The target was a YqcC-like domain-containing protein from Gammaproteobacteria, and the sequence used may be just one domain of it. Its binding site combined helices with neighboring loops, offering aromatic rings and prolines alongside several charged side chains.

Target sequence: MTKRTQLAGLLDDLQTELDQQGLWESMPPAPSAFDSQTPFFADTMAFTQWLQWVFIARFRAILDAQHPLPGQCDVAPMAEEALKEMDQETTQIIALLKQFDDHF

The starting design, a minibinder of 91 residues: QLSEEEAIKILKSMSDEELEELIKELIEEFAKPAPGNILNPPTKVIKLLYIAFEIIVERFKLSKKEQKEAQKAMYRGLRRFIKAVKKLEKQ

Modelled complex:
Amino acid sequence: MTKRTQLAGLLDDLQTELDQQGLWESMPPAPSAFDSQTPFFADTMAFTQWLQWVFIARFRAILDAQHPLPGQCDVAPMAEEALKEMDQETTQIIALLKQFDDHF
Amino acid sequence: QLSEEEAIKILKSMSDEELEELIKELIEEFAKPAPGNILNPPTKVIKLLYIAFEIIVERFKLSKKEQKEAQKAMYRGLRRFIKAVKKLEKQ
């Protein structure tokens, strides 16, 4: 499998896991939530919302447009911190993000 | 200066074809690397993209399931996104 095919598969697996945990949304946050200057938009949305509407969305757009991949991606450490006190089971989300980061 | 309310009004007035072209442009900009890193996307572009998505959901009265399908189709390509939305409308 190519690197790009593996990354696309991980994005699909992330969506499936977020959906199974009740964290995948059908509508985006309010438009003003995207006006944040805070990393991961942490002041205006949940980390799982940032994953869906910013991270997964942007990588899907990059892959479908066949644009160059970014030179680095290190999201798993933030996921571990942001998700550690959630009621939902987050182990698989973090594991998938670690696999994603390993490609960079 | 174009406010969020003015942007919504303008986008709502667009034909299906005009909105398709705008979404194509927004997705192309959204997929470009922002200066700095992947984690800081162009906020104006992402904001307009999701306003356009919300307008499509309202215009075509998409169910929750259809909203999830349209969302995924949008990122996989402009032609597939608009075609998928129109297919859902006919059902």

Nothing was tested at the bench: all structures and effects on binding were predicted by a model. Each mutant was made from, and compared with, the best design so far, called the baseline. At first this was the starting design. Substitutions always refer to the binder.

The first mutant combined Ala31Gln in helix 2 with Tyr50Phe in helix 3, and was predicted to bind far more weakly. Ala31 had nestled against the target's Ala61 and Ile62, while Tyr50 lay against target Pro28, Phe34 and Trp53 and hydrogen-bonded to the Trp53 backbone. The mutant could not be placed reliably on the target. Crowding by glutamine or loss of the tyrosine hydroxyl might have been responsible.

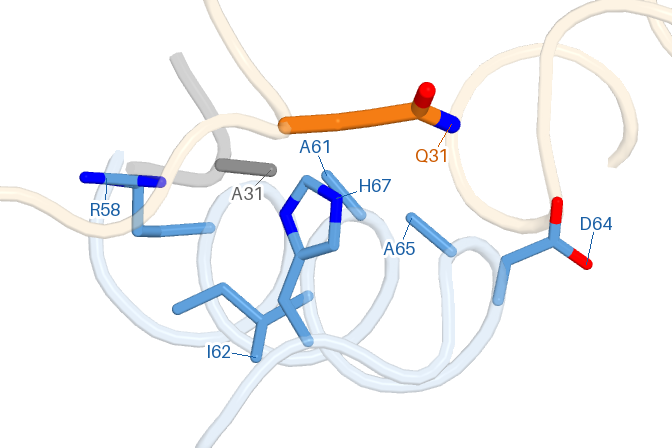
Ala31Gln near target Ala61, Ile62 and His67, with the old side chain in gray, the new one in orange and target residues in blue. Only one of the repeated predictions is pictured each time, with dashes for its possible hydrogen bonds; the text goes by what most predictions agree on, which may be fewer bonds.

Phe30Asp, in helix 2, was predicted to bind much worse. The phenylalanine had covered target Ala57, Arg58 and Ala61, with a backbone hydrogen bond to Arg58. Aspartate touched only Arg58 and formed a salt bridge with it. That charge pair apparently could not replace a broad nonpolar contact.

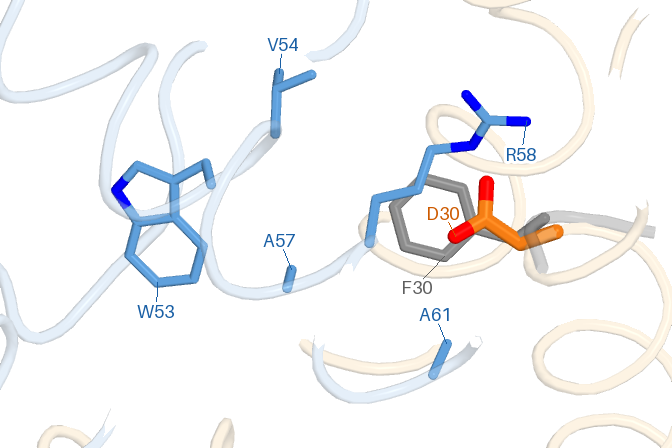
Phe30Asp with target Ala57, Arg58 and Ala61.

For Gln71Lys with Tyr75Glu, both in helix 4, the predicted effect was strongly negative. Gln71 had rested on target Trp53 and hydrogen-bonded to Gln52 and the Glu25 backbone; lysine bonded to the Ser26 backbone instead. Tyr75 had leaned on target Ala57 and Arg60, whereas glutamate only grazed the surface. Helix 3 also lost contacts with target Met27 and Pro28, so the disruption spread beyond the two substitutions.

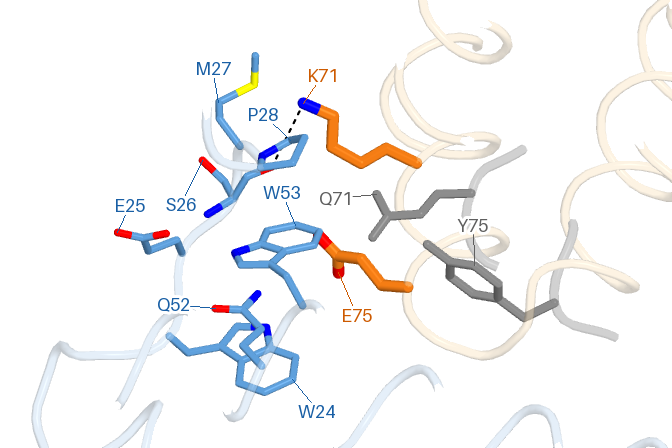
Gln71Lys and Tyr75Glu, with the old binder laid onto the new pose, near target Glu25, Ser26, Gln52 and Trp53.

Ile27Glu in helix 2, paired with Arg76His in helix 4, was predicted to be deleterious. Ile27 had only brushed target Ala61, and glutamate found no stable partner. Arg76 had formed a salt bridge with target Asp12 and contacted Asp64, while the shorter, mostly uncharged histidine hardly reached Asp64. The lost salt bridge was a plausible cause, though it was not isolated.

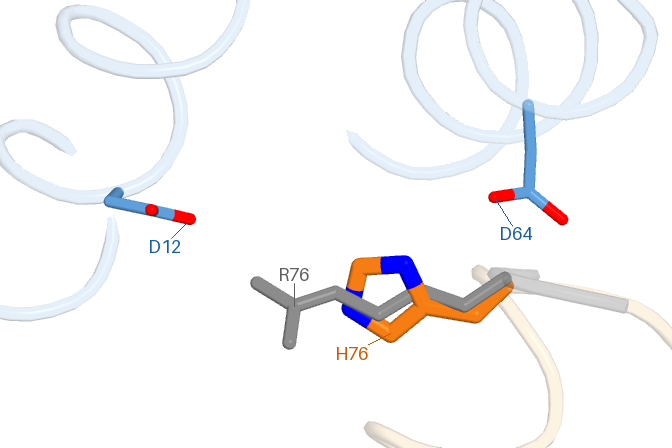
Arg76His with target Asp12 and Asp64.

The mutant carrying Ala34Gln and Gln71Leu was predicted to bind more weakly. Position 34, in the loop after helix 2, skimmed target Arg58 with either residue. Leu71 kept the contact with target Trp53 but could not make glutamine's hydrogen bonds, and binder Gln67 lost its hold on target Ser26. This suggested that position 71 needed polar groups as well as bulk.

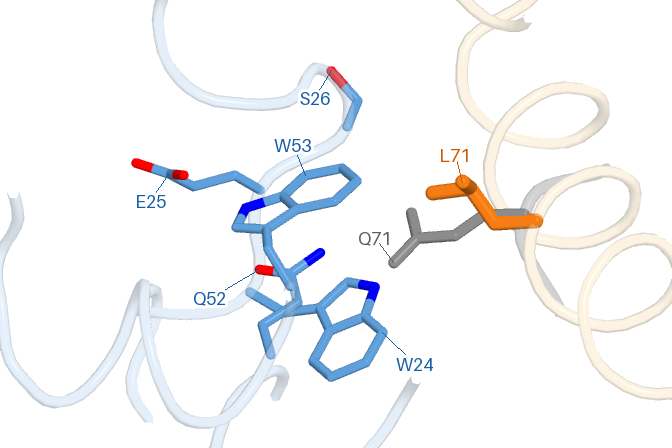
Gln71Leu with target Glu25, Gln52 and Trp53.

Leu88Ile, in helix 5, was predicted to be neutral, and the baseline stayed. Neither residue made lasting contact with the target, so this conservative swap had little to disturb.

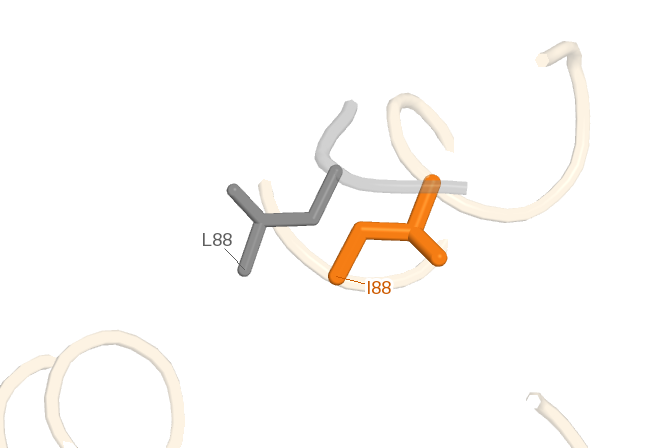
Leu88Ile, with no target residue close enough to be drawn.

With Asn40Leu in the loop and Lys47Gly in helix 3, the binder was predicted to bind far worse. Position 40 had only a glancing contact with target Arg58, before and after. Lys47 had lain against target Pro31 and formed a salt bridge with Asp35; glycine left just a trace of the Pro31 contact. Glycine also tends to destabilize helices, which may have added to the cost.

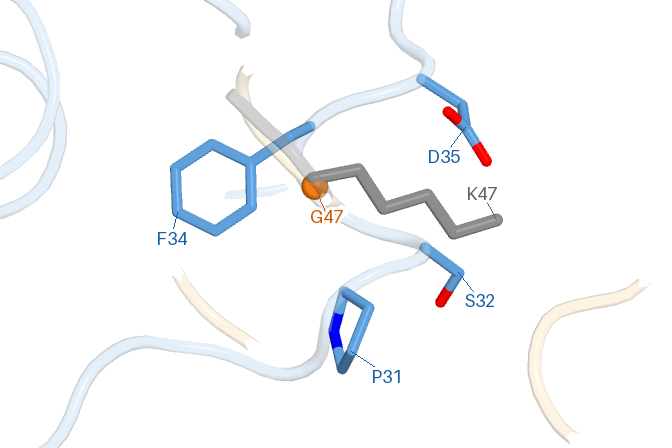
Lys47Gly with target Pro31 and Asp35.

Ala31Asn together with Gln67His in helix 4 had a large negative predicted effect. In the baseline, Ala31 sat against target Ala61 and Ile62, and Gln67 touched target Met27 and hydrogen-bonded to Ser26. No trustworthy arrangement emerged for the mutant. Both larger residues at position 31 had now coincided with that result, hinting at a tight space, but each came with another substitution.

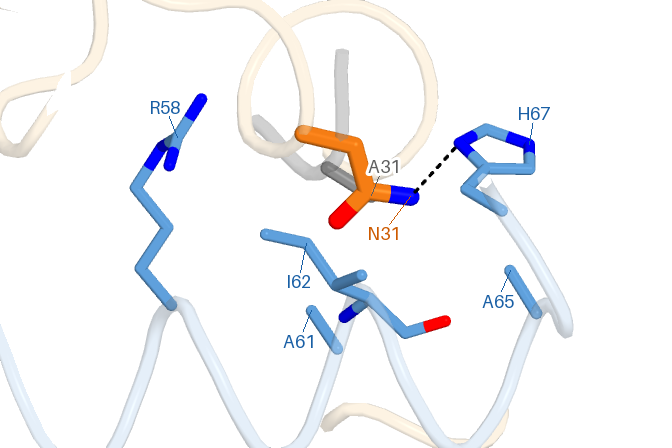
Ala31Asn with target Ala61, Ile62 and His67.

Ile51Glu, in helix 3, left predicted binding about the same and was not kept. Glutamate rested on target Pro31 as isoleucine had, presumably through its nonpolar stem. Elsewhere, gains such as a hydrogen bond from binder Asn40 to target Trp50 came alongside losses at binder positions 30, 31 and 38.

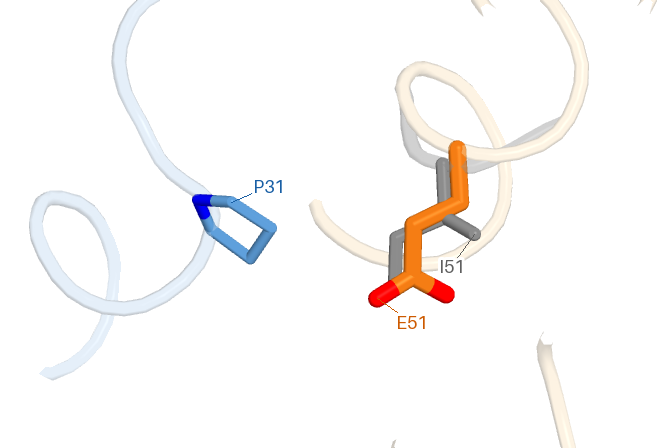
Ile51Glu with target Pro31.

Ala34Val with Phe53Tyr in helix 3 was predicted to bind about as well as the baseline, which remained in place. Valine, like alanine, scarcely met target Arg58. Tyrosine preserved the ring that lay on target Pro28, so the local contacts changed little.

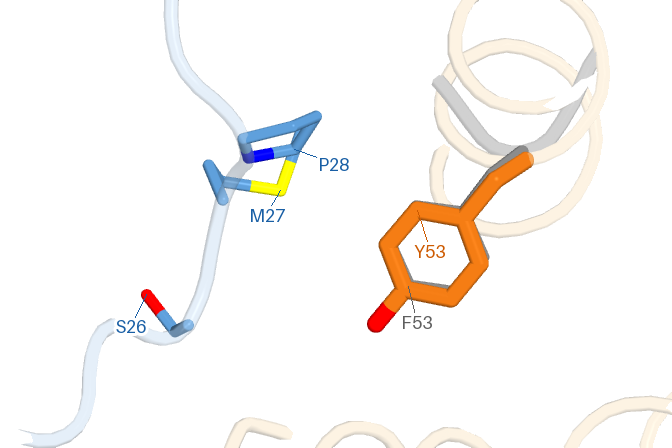
Phe53Tyr with target Ser26, Met27 and Pro28.

For Lys32Gln, in the loop, the predicted effect was neutral, and it too was set aside. Both residues made a backbone hydrogen bond with target Arg58, an interaction that did not seem to need lysine's charge.

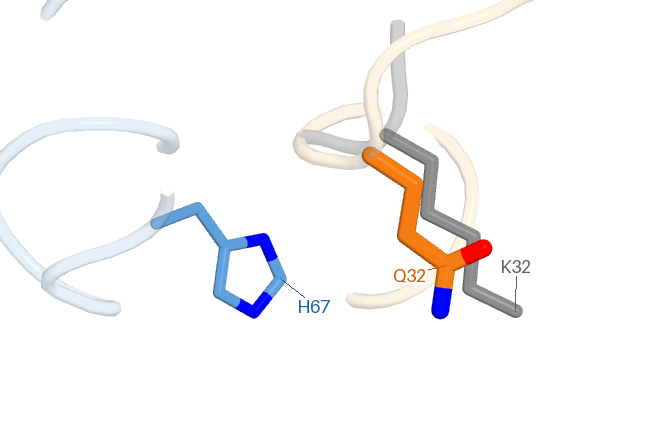
Lys32Gln with target His67.

Tyr50His was predicted to bind worse. Histidine still touched target Pro28, Phe34 and Trp53, but the hydrogen bond to the Trp53 backbone was gone. The smaller ring probably could not reach as far as the tyrosine hydroxyl. Phenylalanine, tried earlier as part of a pair, also lacked that group.

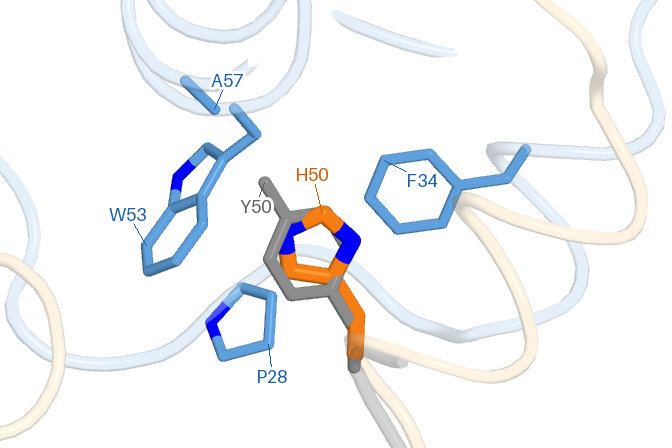
Tyr50His with target Pro28, Phe34 and Trp53.

Ile46Leu in helix 3, combined with Tyr75Phe, was predicted to bind more tightly, and this mutant became the baseline. Leucine met target Phe34 and Val54 just as isoleucine had. Phe75 stayed on target Ala57, with a less consistent contact to Arg60. These contacts did not explain the gain. Leucine's greater helix preference or the removal of a hydroxyl near a nonpolar patch could have helped, but neither substitution was tried alone.

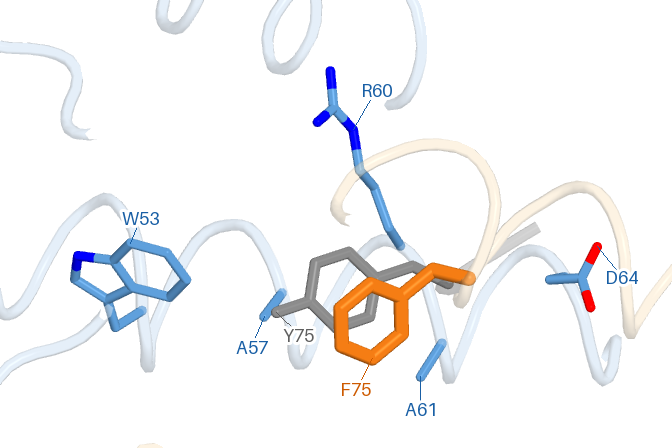
Tyr75Phe with target Ala57 and Arg60.

Lys72Asp, in helix 4, was predicted to be beneficial and joined Leu46 and Phe75 in the baseline. Lys72 had paired with target Asp12 in the starting design, but by now its notable feature was a positive charge close to target Arg60. Aspartate only lightly touched target Gln15, while binder Arg76 gained a hydrogen bond to Gln15 and settled against Arg60. Relief of charge repulsion was a likely explanation, perhaps helped by the new Arg76 contacts.

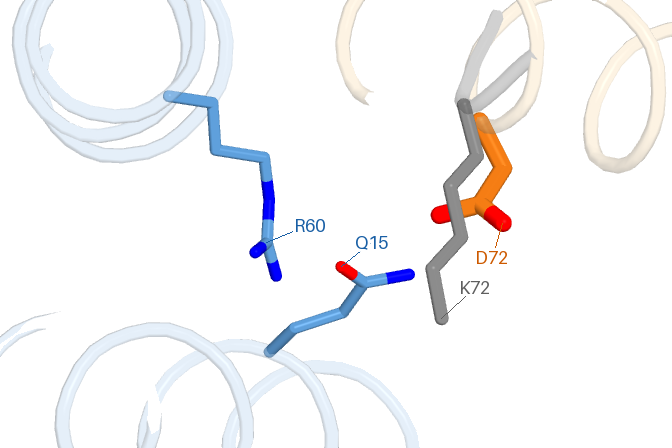
Lys72Asp with target Gln15 and Arg60.

Leu39Gly in the loop, together with Gln67Arg, was predicted to bind more weakly. Leu39 had tucked against target Phe40 and Trp50, whereas glycine offered only a backbone hydrogen bond to Trp50. Arg67 still lay along target Ser26 and Met27 but lost glutamine's hydrogen bond to Ser26. Either loss could have mattered.

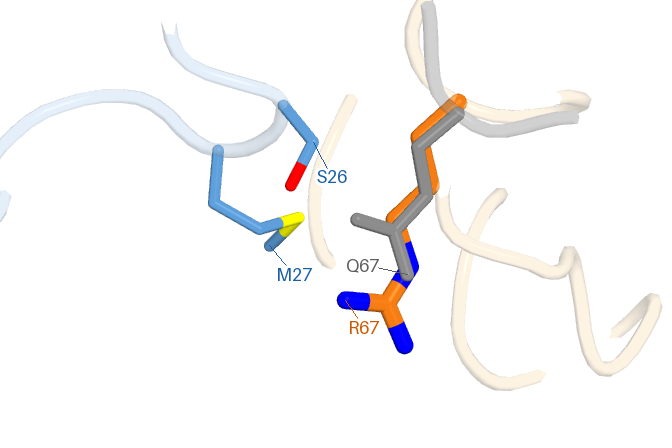
Gln67Arg with target Ser26 and Met27.

For Lys32Ser with Phe53Tyr, the predicted effect was negative. Serine, like lysine in this baseline, made only faint contact with target Arg58 and His67. Tyr53 stayed on target Pro28 and gained a hydrogen bond to the Ser26 backbone, but gave up Met27. The same tyrosine had been part of a neutral pair earlier, so the cost may have come from the serine or from the changed baseline.

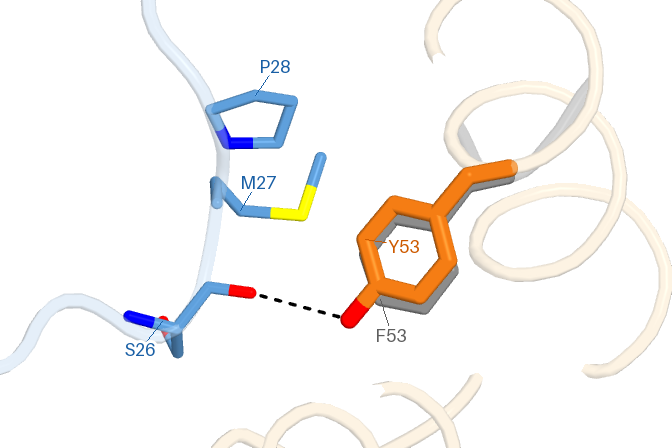
Phe53Tyr with target Ser26, Met27 and Pro28.

Leu46Ile with Phe75Met was predicted to bind worse. Position 46 touched target Phe34 with either residue. Methionine kept target Ala57 but traded Arg60 for Trp53, and binder Arg76 lost its contacts with Gln15 and Arg60. A ring at position 75 may have supported that arrangement, although the return to isoleucine could also have contributed.

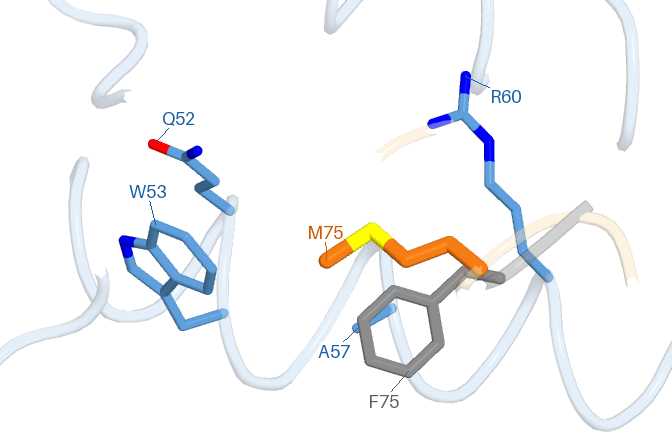
Phe75Met with target Trp53, Ala57 and Arg60.

The best design overall carried Ile46Leu, Lys72Asp and Tyr75Phe. It was predicted to bind far more tightly than the starting design, and its interface was modelled with confidence.

Final sequence: QLSEEEAIKILKSMSDEELEELIKELIEEFAKPAPGNILNPPTKVLKLLYIAFEIIVERFKLSKKEQKEAQDAMFRGLRRFIKAVKKLEKQ

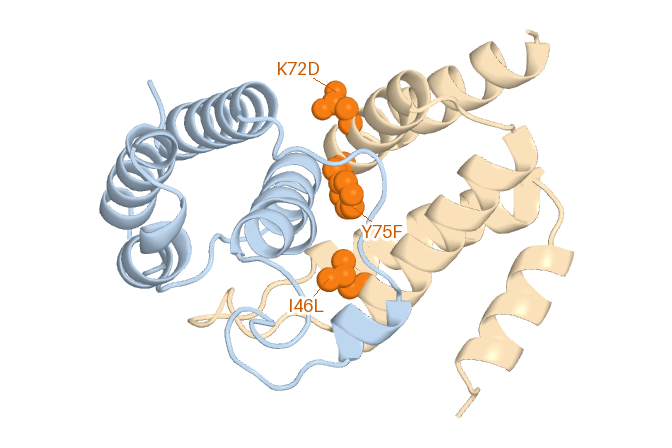
The whole final complex, with the target in pale blue, the binder in pale orange and the side chains that differ from the start as orange spheres.

The predictions favored a binder that covered this target's nonpolar patches with rings and aliphatic side chains. The clearest cases, from single substitutions, were Phe30 over target Ala57 and Arg58, and Tyr50 against target Pro28, Phe34 and Trp53, with its hydrogen bond to the Trp53 backbone. Paired substitutions also pointed to phenylalanine at 75 beside target Ala57, leucine at 46 on target Phe34, leucine at 39 against target Phe40 and Trp50, and a small alanine at 31.

Around those contacts, the predictions favored specific polar partners, again mostly on evidence from pairs: Lys47 for target Asp35, Arg76 for target Asp12 and Gln15, Gln67 for target Ser26, and Gln71 for target Gln52 and the Glu25 backbone. At position 72, near target Arg60, aspartate was preferred to lysine. Binder positions 32, 34, 51, 53 and 88 each tolerated at least one substitution without a predicted gain. The things to avoid were a small charged residue in place of Phe30, a shorter ring at 50, a positive charge at 72 and, less certainly, extra bulk at 31 or glycine where a side chain had met the target.